User: The target is an EF-hand superfamily calcium-binding protein from Actinomycetes. Where does this 70-residue minibinder sit on it?
Target: MPVTESQAHALAVRFQHWDRDHNGHMEWSDMENAVRRLGEAFGRTEDSREWGALAESCRRYWQVLVQHADTDRDGRISQDEYVTAFGDGVMADPAAFDGVFRSLLENVVRLADVDGDGRLGKEEYTRLMGSWYNAGESDAEALFGRLDADRDGFLTLDELVRSASSTFVDDDPVLTEPPPSR
Starting binder: SFSFFSFFILYWISQQAQAYARRTGDRERAREILIRQIRLLFRYERENGGPFTREQRRELKREVRRLLAQ

In silico complex, binder last:
């Protein structure tokens, strides 16, 4: 038996409750509620440009997703259908999915940029990374310090969008040096 | 329930699966791996209700990498 299988068994123990909840559903209102929570965390109103742009990006994501899903009744999809549709959508047209993800990430960052100066300070970044999860003390401040190479106290939107894929992976970027951009 | 934090993780997972597909030429296998990894993500979110701890993120990253190494 491969060593990976014993680690898979440990994760399978954690997955037992998910198996019982296969009938969970996702719907457009879940994305609307996520936009509302984020907008309220940053003092945005529903008629602000930043709120509207994020909501539009989420609607585009939802539309791409449901093209690969078998939605029934009120446009609801099960989590199994969501997972399958995501996998199919990514593999069918990776560039289109990258475009939708990038647009959504950019609009999240722009919503968090309360001062509108094209960059996030430490407090805005920490709020973005933890505000909708009740995260308490998070590693966001440490990651901000590692990403802020200039030590000027800010991250630009371009830096944040480019680093989005590494946010999860580079908990310790000193030990796992990403290739420098050329 | 949906969370924007999951978008950062979903993006990372999708890039790993696409890299696997480019490396091996096996897009059907990459799709299967991607689906399994997203199921893992959703199980973690359900168990925690929010952002993962540093240890949970490390566990998830290790399992994602192990599945890609197959």
């Amino acid at each position: 038996m491969p060593v990976t299988e014993s680690q898979a068994h440990a994760l399978a123990v954690r997955f037992q409750h998910w198996d019982r909840d296969h009938n969970g559903h996702m719907e457009w209102s879940d994305m609307e509620n996520a936009v509302r929570r984020l907008g309220e965390a940053f003092g945005r109103t529903e008629d602000s440009r930043e709120w509207g742009a994020l909501a539009e990006s989420c609607r585009r994501y939802w539309q791409v997703l449901v093209q690969h899903a078998d939605t029934d009744r009120d446009g609801r999809i099960s989590q199994d259908e969501y997972v399958t549709a995501f996998g199919d959508g990514v593999m069918a047209d990776p560039a289109a999915f990258d475009g939708v993800f990038r647009s959504l990430l950019e609009n999240v960052v722009r919503l968090a940029d309360v001062d509108g100066d094209g960059r996030l300070g430490k407090e805005e970044y920490t709020r973005l990374m933890g505000s909708w999860y009740n995260a308490g003390e998070s590693d966001a401040e440490a990651l901000f310090g590692r990403l802020d190479a200039d030590r000027d106290g800010f991250l630009t939107l371009d830096e944040l969008v480019r680093s989005a894929s590494s946010t999860f992976v580079d908990d310790d970027p000193v030990l796992t040096e990403p290739p420098p951009s050329r | 329930s949906f969370s924007f934090f999951s978008f950062f993780i979903l993006y990372w997972i999708s890039q790993q699966a696409q890299a696997y597909a480019r490396r091996t030429g096996d897009r059907e296998r990459a799709r299967e791996i991607l689906i399994r990894q997203i199921r893992l993500l959703f199980r973690y979110e359900r168990e925690n209700g929010g952002p993962f701890t540093r240890e949970q993120r490390r566990e998830l990253k290790r399992e994602v990498r192990r599945l890609l190494a197959q």

Model: On a mostly helical, largely hydrophobic surface that includes the target's Val83, Phe86, Phe101 and Phe168. The structures, and whether binding rises or falls, are computed, with no measurement to confirm them. Below, substitutions are in the binder, and the residues they contact are the target's. The baseline is the best design so far.

User: In helix 1, Gln15 has no steady contact; in helix 2, Ala30 touches Met91. After Q15H and A30M, how well is it predicted to bind?

Model: Probably far less well. No reliable pose emerges. Methionine may crowd Met91, but neither substitution is tested alone.

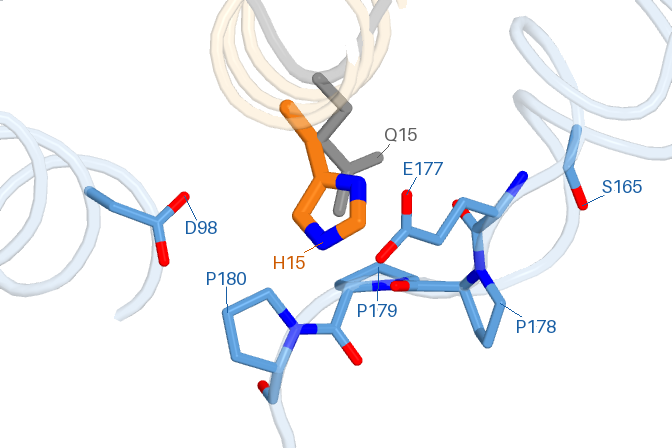
Q15H near the target's Asp98 and Pro179, with the old side chain gray, the new orange and target residues blue. Only one of the repeated predictions is pictured each time, with dashes for its possible hydrogen bonds; the text goes by what most predictions agree on, which may be fewer bonds.

User: Phe4 nestles against Leu38, Leu104 and Val108, Phe7 against Tyr61 and Phe101. Arg39 pairs with Asp80, and Arg65 is free. Is F4D/F7Y/R39P/R65I a stronger or weaker candidate?

Model: Much weaker, it seems, with no dependable predicted pose. Burying aspartate is costly, and proline could disrupt helix 2.

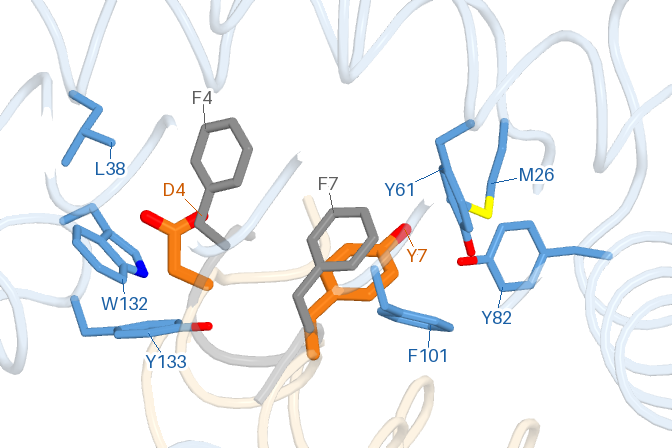
F4D and F7Y laid onto the earlier pose, with the target's Leu38, Tyr61 and Phe101.

User: Phe2 touches Met26, Met31 and Ala34; Trp12 touches Ser165, Phe168 and Val169. Is F2Y/W12Y predicted to bind more weakly than the baseline, or more strongly?

Model: More strongly, the predictions suggest, so both carry forward. The binder shifts: Tyr2 keeps Met26, Tyr12 meets Val161, Ser165 and Val169, and its Phe52 reaches Phe168. The smaller ring at 12 may allow this reseating.

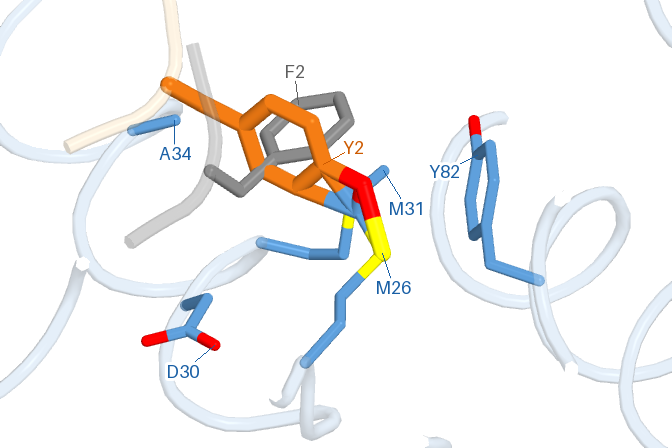
F2Y with the target's Met26, Met31 and Ala34.

User: Ala17 grazes Met91, and Phe42 rests on Gln79, Tyr82 and Val83. Would A17V/F42Y strengthen the modelled grip?

Model: No, the predicted grip weakens sharply, leaving no trustworthy pose. Valine favors helices less than alanine, and the added hydroxyl may fit poorly.

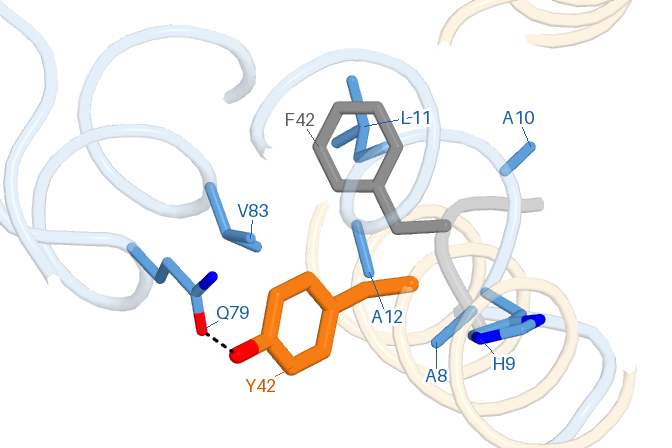
F42Y with the target's Gln79 and Val83.

User: Leu34 contacts Phe86 and Val90; Ile38 contacts Val83 and Phe86. Explain what L34F/I38Y does.

Model: It severely impairs predicted binding, and the placement is uncertain. Two rings probably overfill the space between helix 2 and the target.

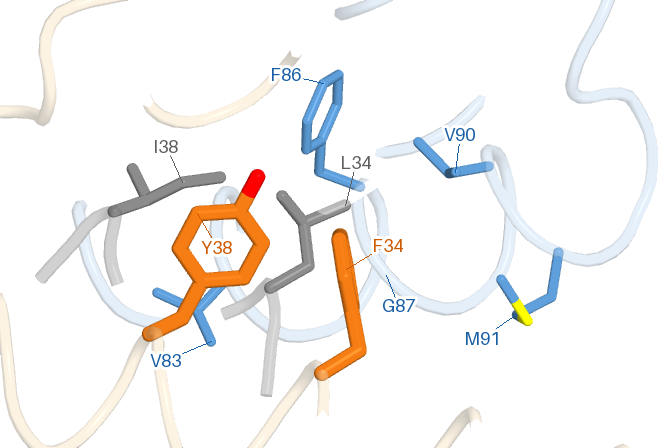
L34F and I38Y with the target's Val83, Phe86 and Val90.

User: Phe8 lies among Leu105, Leu157 and Val161; Ile9 meets Ala164 and Phe168. How would F8E/I9V change the interaction?

Model: It is expected to weaken it greatly. No convincing pose appears, plausibly because glutamate brings charge into a greasy pocket.

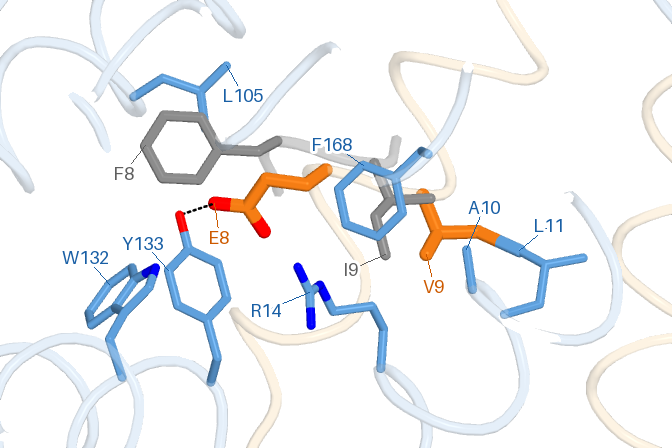
F8E and I9V with the target's Leu105, Trp132 and Phe168.

User: Gln18 hydrogen-bonds to Asp98, and Arg27 to Met91's backbone. Ile38 touches Val83 and Phe86, and Arg57, in helix 3, touches Thr167. How is predicted binding after Q18K/R27I/I38Q/R57Y?

Model: Probably much worse. Lys18 gains a salt bridge to Asp98, Ile27 touches Met91, Gln38 bonds to Val83's backbone and Tyr57 meets Thr176. But the binder moves and its Phe8 loses Val108, Leu157 and Val161, which may outweigh the gains.

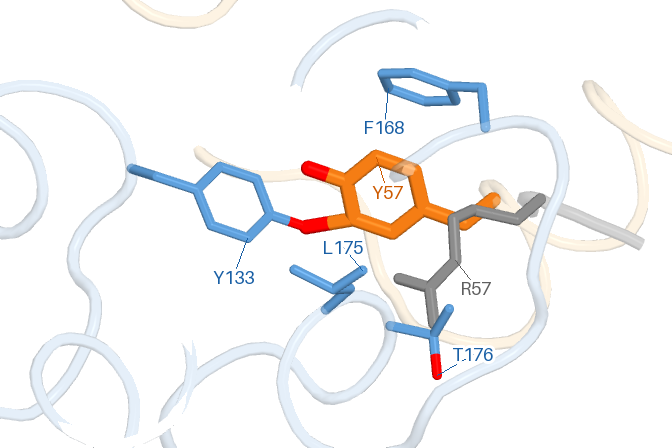
R57Y near the target's Phe168 and Thr176, with the old binder laid onto the new pose.

User: Tyr20 brushes Leu175; Arg31 lies on Gly87 and Met91 and pairs with Asp88. Is Y20R/R31K a stronger or weaker candidate?

Model: Stronger, the predictions suggest, and it becomes the baseline. Arg20 has no steady partner, while Lys31 keeps the salt bridge. The binder shifts, bringing its Ala21 to Met91 and Phe42 to Trp18. Shorter lysine may allow a closer fit, though the credit cannot be divided.

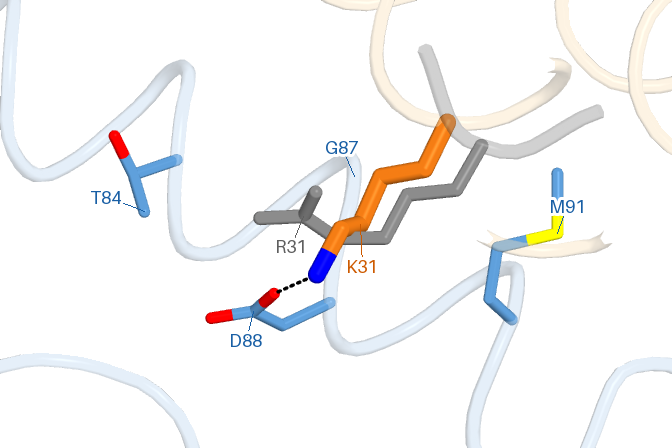
R31K with the target's Gly87, Asp88 and Met91.

User: Tyr11 hydrogen-bonds to Asp98 and Arg102 and lies against Phe101, Leu105 and Val161. Ala17 still grazes Met91. Is Y11F/A17V expected to bind more weakly or more strongly?

Model: Far more weakly, by the predictions. Phe11 keeps most of the packing but cannot make those bonds. Val17 gains nothing, and the binder's Ala21 loses Met91. Both A17V variants fare badly, so valine may share the blame.

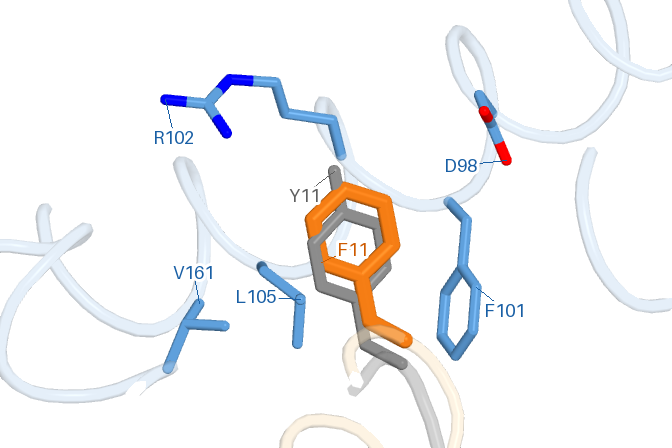
Y11F with the target's Asp98, Phe101 and Arg102.

User: Tyr11 keeps those contacts in the baseline, while loop residue Phe52 touches Phe168 and bonds through its backbone to Asn134. Would Y11R/F52Y strengthen the predicted grip?

Model: No, the modelled grip is much weaker, without a credible pose. Arginine removes a well-packed ring and may be repelled by the target's Arg102.

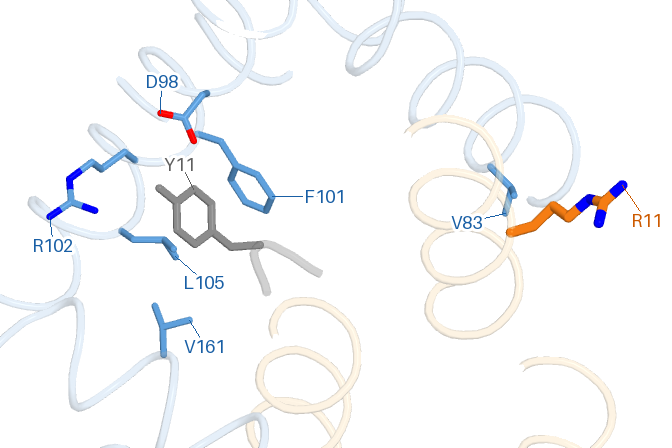
Y11R laid onto the earlier pose, with the target's Asp98, Phe101 and Arg102.

User: Phe5 contacts Met129, Trp132 and Ala164, and Phe52 contacts Phe168. Lys31 pairs with Asp88, Lys61 with Asp170. Explain what F5Q/K31R/F52A/K61R does.

Model: It impairs predicted binding. Arg31 keeps its salt bridge, but Gln5 only skims Trp132 and Tyr133, and Ala52 and Arg61 have no lasting contacts. Losing a hydrophobic side chain at 5 and the Asp170 pairing may both matter.

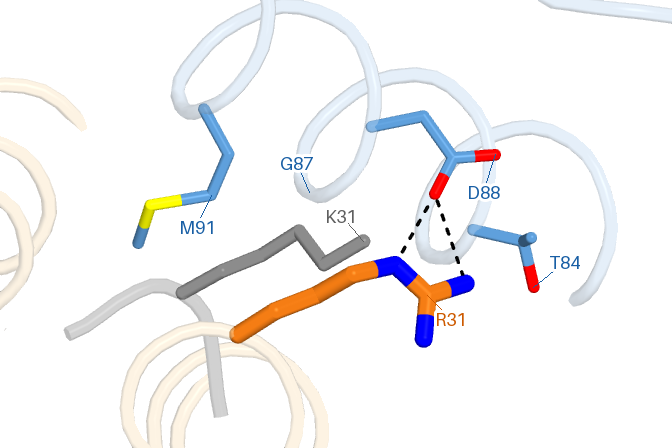
K31R with the target's Asp88 and Met91.

User: Phe7 sits against Met31, Tyr61, Phe101 and Leu104; Arg54 grazes Asn134. How would F7R/R54Y change the interaction?

Model: It is predicted to weaken it greatly. Arg7 turns to Trp132, Tyr54 reaches Pro178 and Pro179, and the binder's Phe4 loses Ala34, Val35 and Leu38. Charge at 7 probably unseats this end of helix 1.

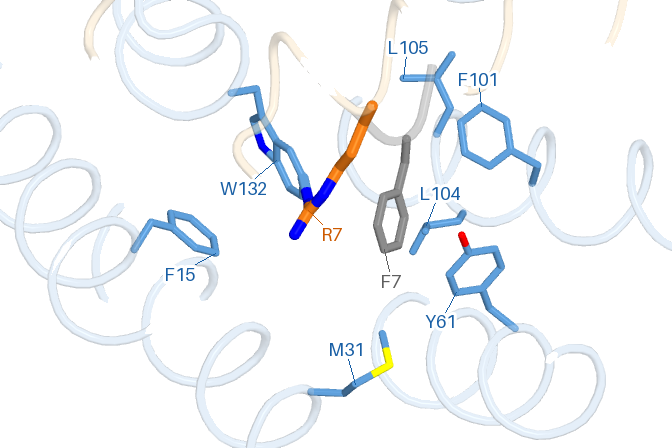
F7R with the target's Tyr61, Phe101 and Trp132.

User: Lys31 pairs with Asp88, and Arg57 brushes Asn134, Thr167 and Phe168. After K31R/R57Y, how well is it expected to bind?

Model: Probably far less well. Arg31 retains the same partners, and Tyr57 settles on Thr167, Phe168 and Thr176. The binder shifts, and its Tyr11 loses the bond to Arg102. As with the earlier R57Y variant, the new ring may pull helix 1 out of place.

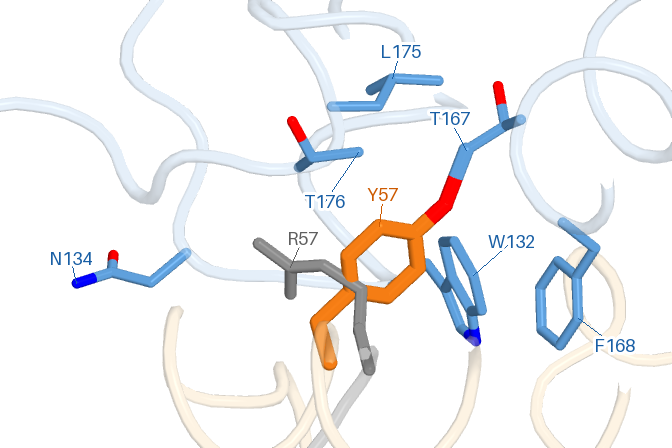
R57Y with the target's Thr167, Phe168 and Thr176.

User: Phe4 fills the pocket around Leu38 and Val108, and Leu34 touches Phe86 and Val90. Phe42 meets Trp18, Gln79, Tyr82 and Val83, and Arg46 bonds to Gln79. Is F4I/L34F/F42W/R46Y a stronger or weaker candidate?

Model: Much weaker, the predictions indicate. Ile4 reaches less of the pocket, Phe34 adds Gly87, Trp42 loses Trp18 and Val83, and Tyr46 drops the hydrogen bond. The bulkier helix 2 may sit poorly.

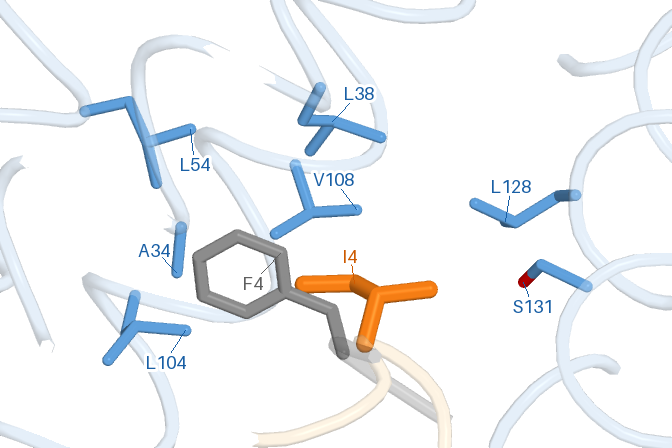
F4I with the target's Leu38, Val108 and Leu128.

User: Phe5 touches Met129 and Trp132, Phe7 the patch around Phe101, and Phe52 touches Phe168. Tyr11 bonds to Asp98 and Arg102. Is F5I/F7L/Y11W/F52P predicted to bind more weakly or more strongly?

Model: More strongly, as modelled, and all four carry forward. Ile5 meets Met129 and Phe168, Leu7 keeps only Phe101, and Pro52 has no steady contact. Trp11 covers Tyr11's partners without its hydrogen bonds, so those appear dispensable here. The binder shifts and its Gln16 bonds to Glu177's backbone. The broader ring may help, but its effect is not isolated.

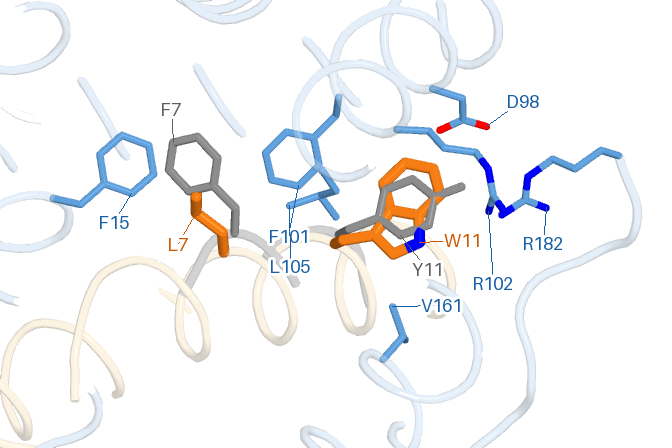
Y11W and F7L with the target's Asp98, Phe101 and Leu105.

User: Ser3 has no steady contact, and Gly49, in a loop, grazes Tyr133. Would S3I/G49Y strengthen the modelled grip?

Model: No, the predicted grip weakens greatly. Ile3 reaches Met26, Tyr49 finds no partner, and the binder's Gln16 loses Leu175 and Glu177 as the pose moves. The loop may need glycine's flexibility.

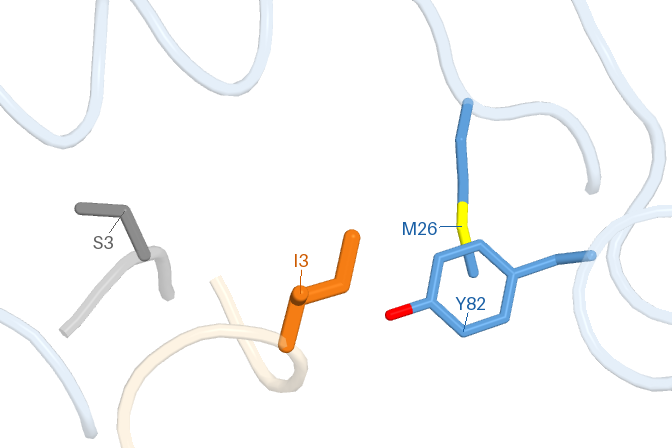
S3I near the target's Met26 and Tyr82, with the old binder laid onto the new pose.

User: Which design comes out best?

Model: The one carrying F2Y, F5I, F7L, Y11W, W12Y, Y20R, R31K and F52P. It is predicted to bind far better than the start, with a confidently modelled interface.
Final binder: SYSFISLFILWYISQQAQARARRTGDRERAKEILIRQIRLLFRYERENGGPPTREQRRELKREVRRLLAQ

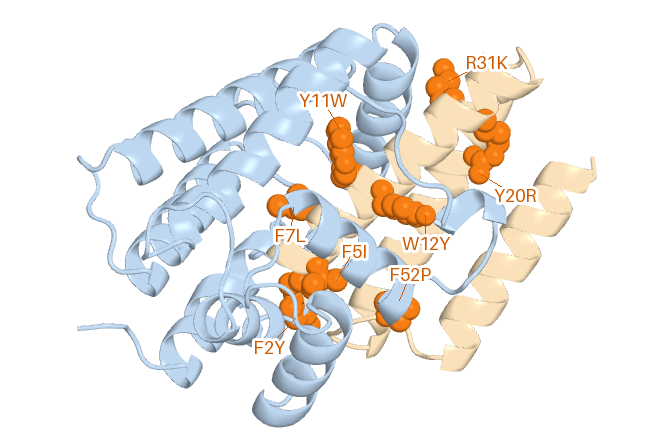
The final complex, with the target pale blue, the binder pale orange and side chains that differ from the start as orange spheres.

User: What does this target want from a binder?

Model: The predictions favor a hydrophobic face on helix 1: Phe4 against the target's Leu38 and Val108, Phe8 against Leu105 and Leu157, and aliphatic Ile5 and Leu7 beside Phe168 and Phe101. They favor tryptophan at 11, between Phe101 and Val161, and tyrosine at 12, bonding to the backbone of Leu175 and Thr176.

On helix 2, they favor Leu34, Ile38 and Phe42 along the target's Val83, Phe86 and Val90. Polar contacts line the edge: the binder's Lys31 with Asp88, Gln18 with Asp98, and Gln16 with Glu177.

They disfavor charge at 4, 7, 8 or 11, larger side chains at 34, 38 or 42, valine at 17 and tyrosine at 57. Every variant combines substitutions, so these preferences are inferences.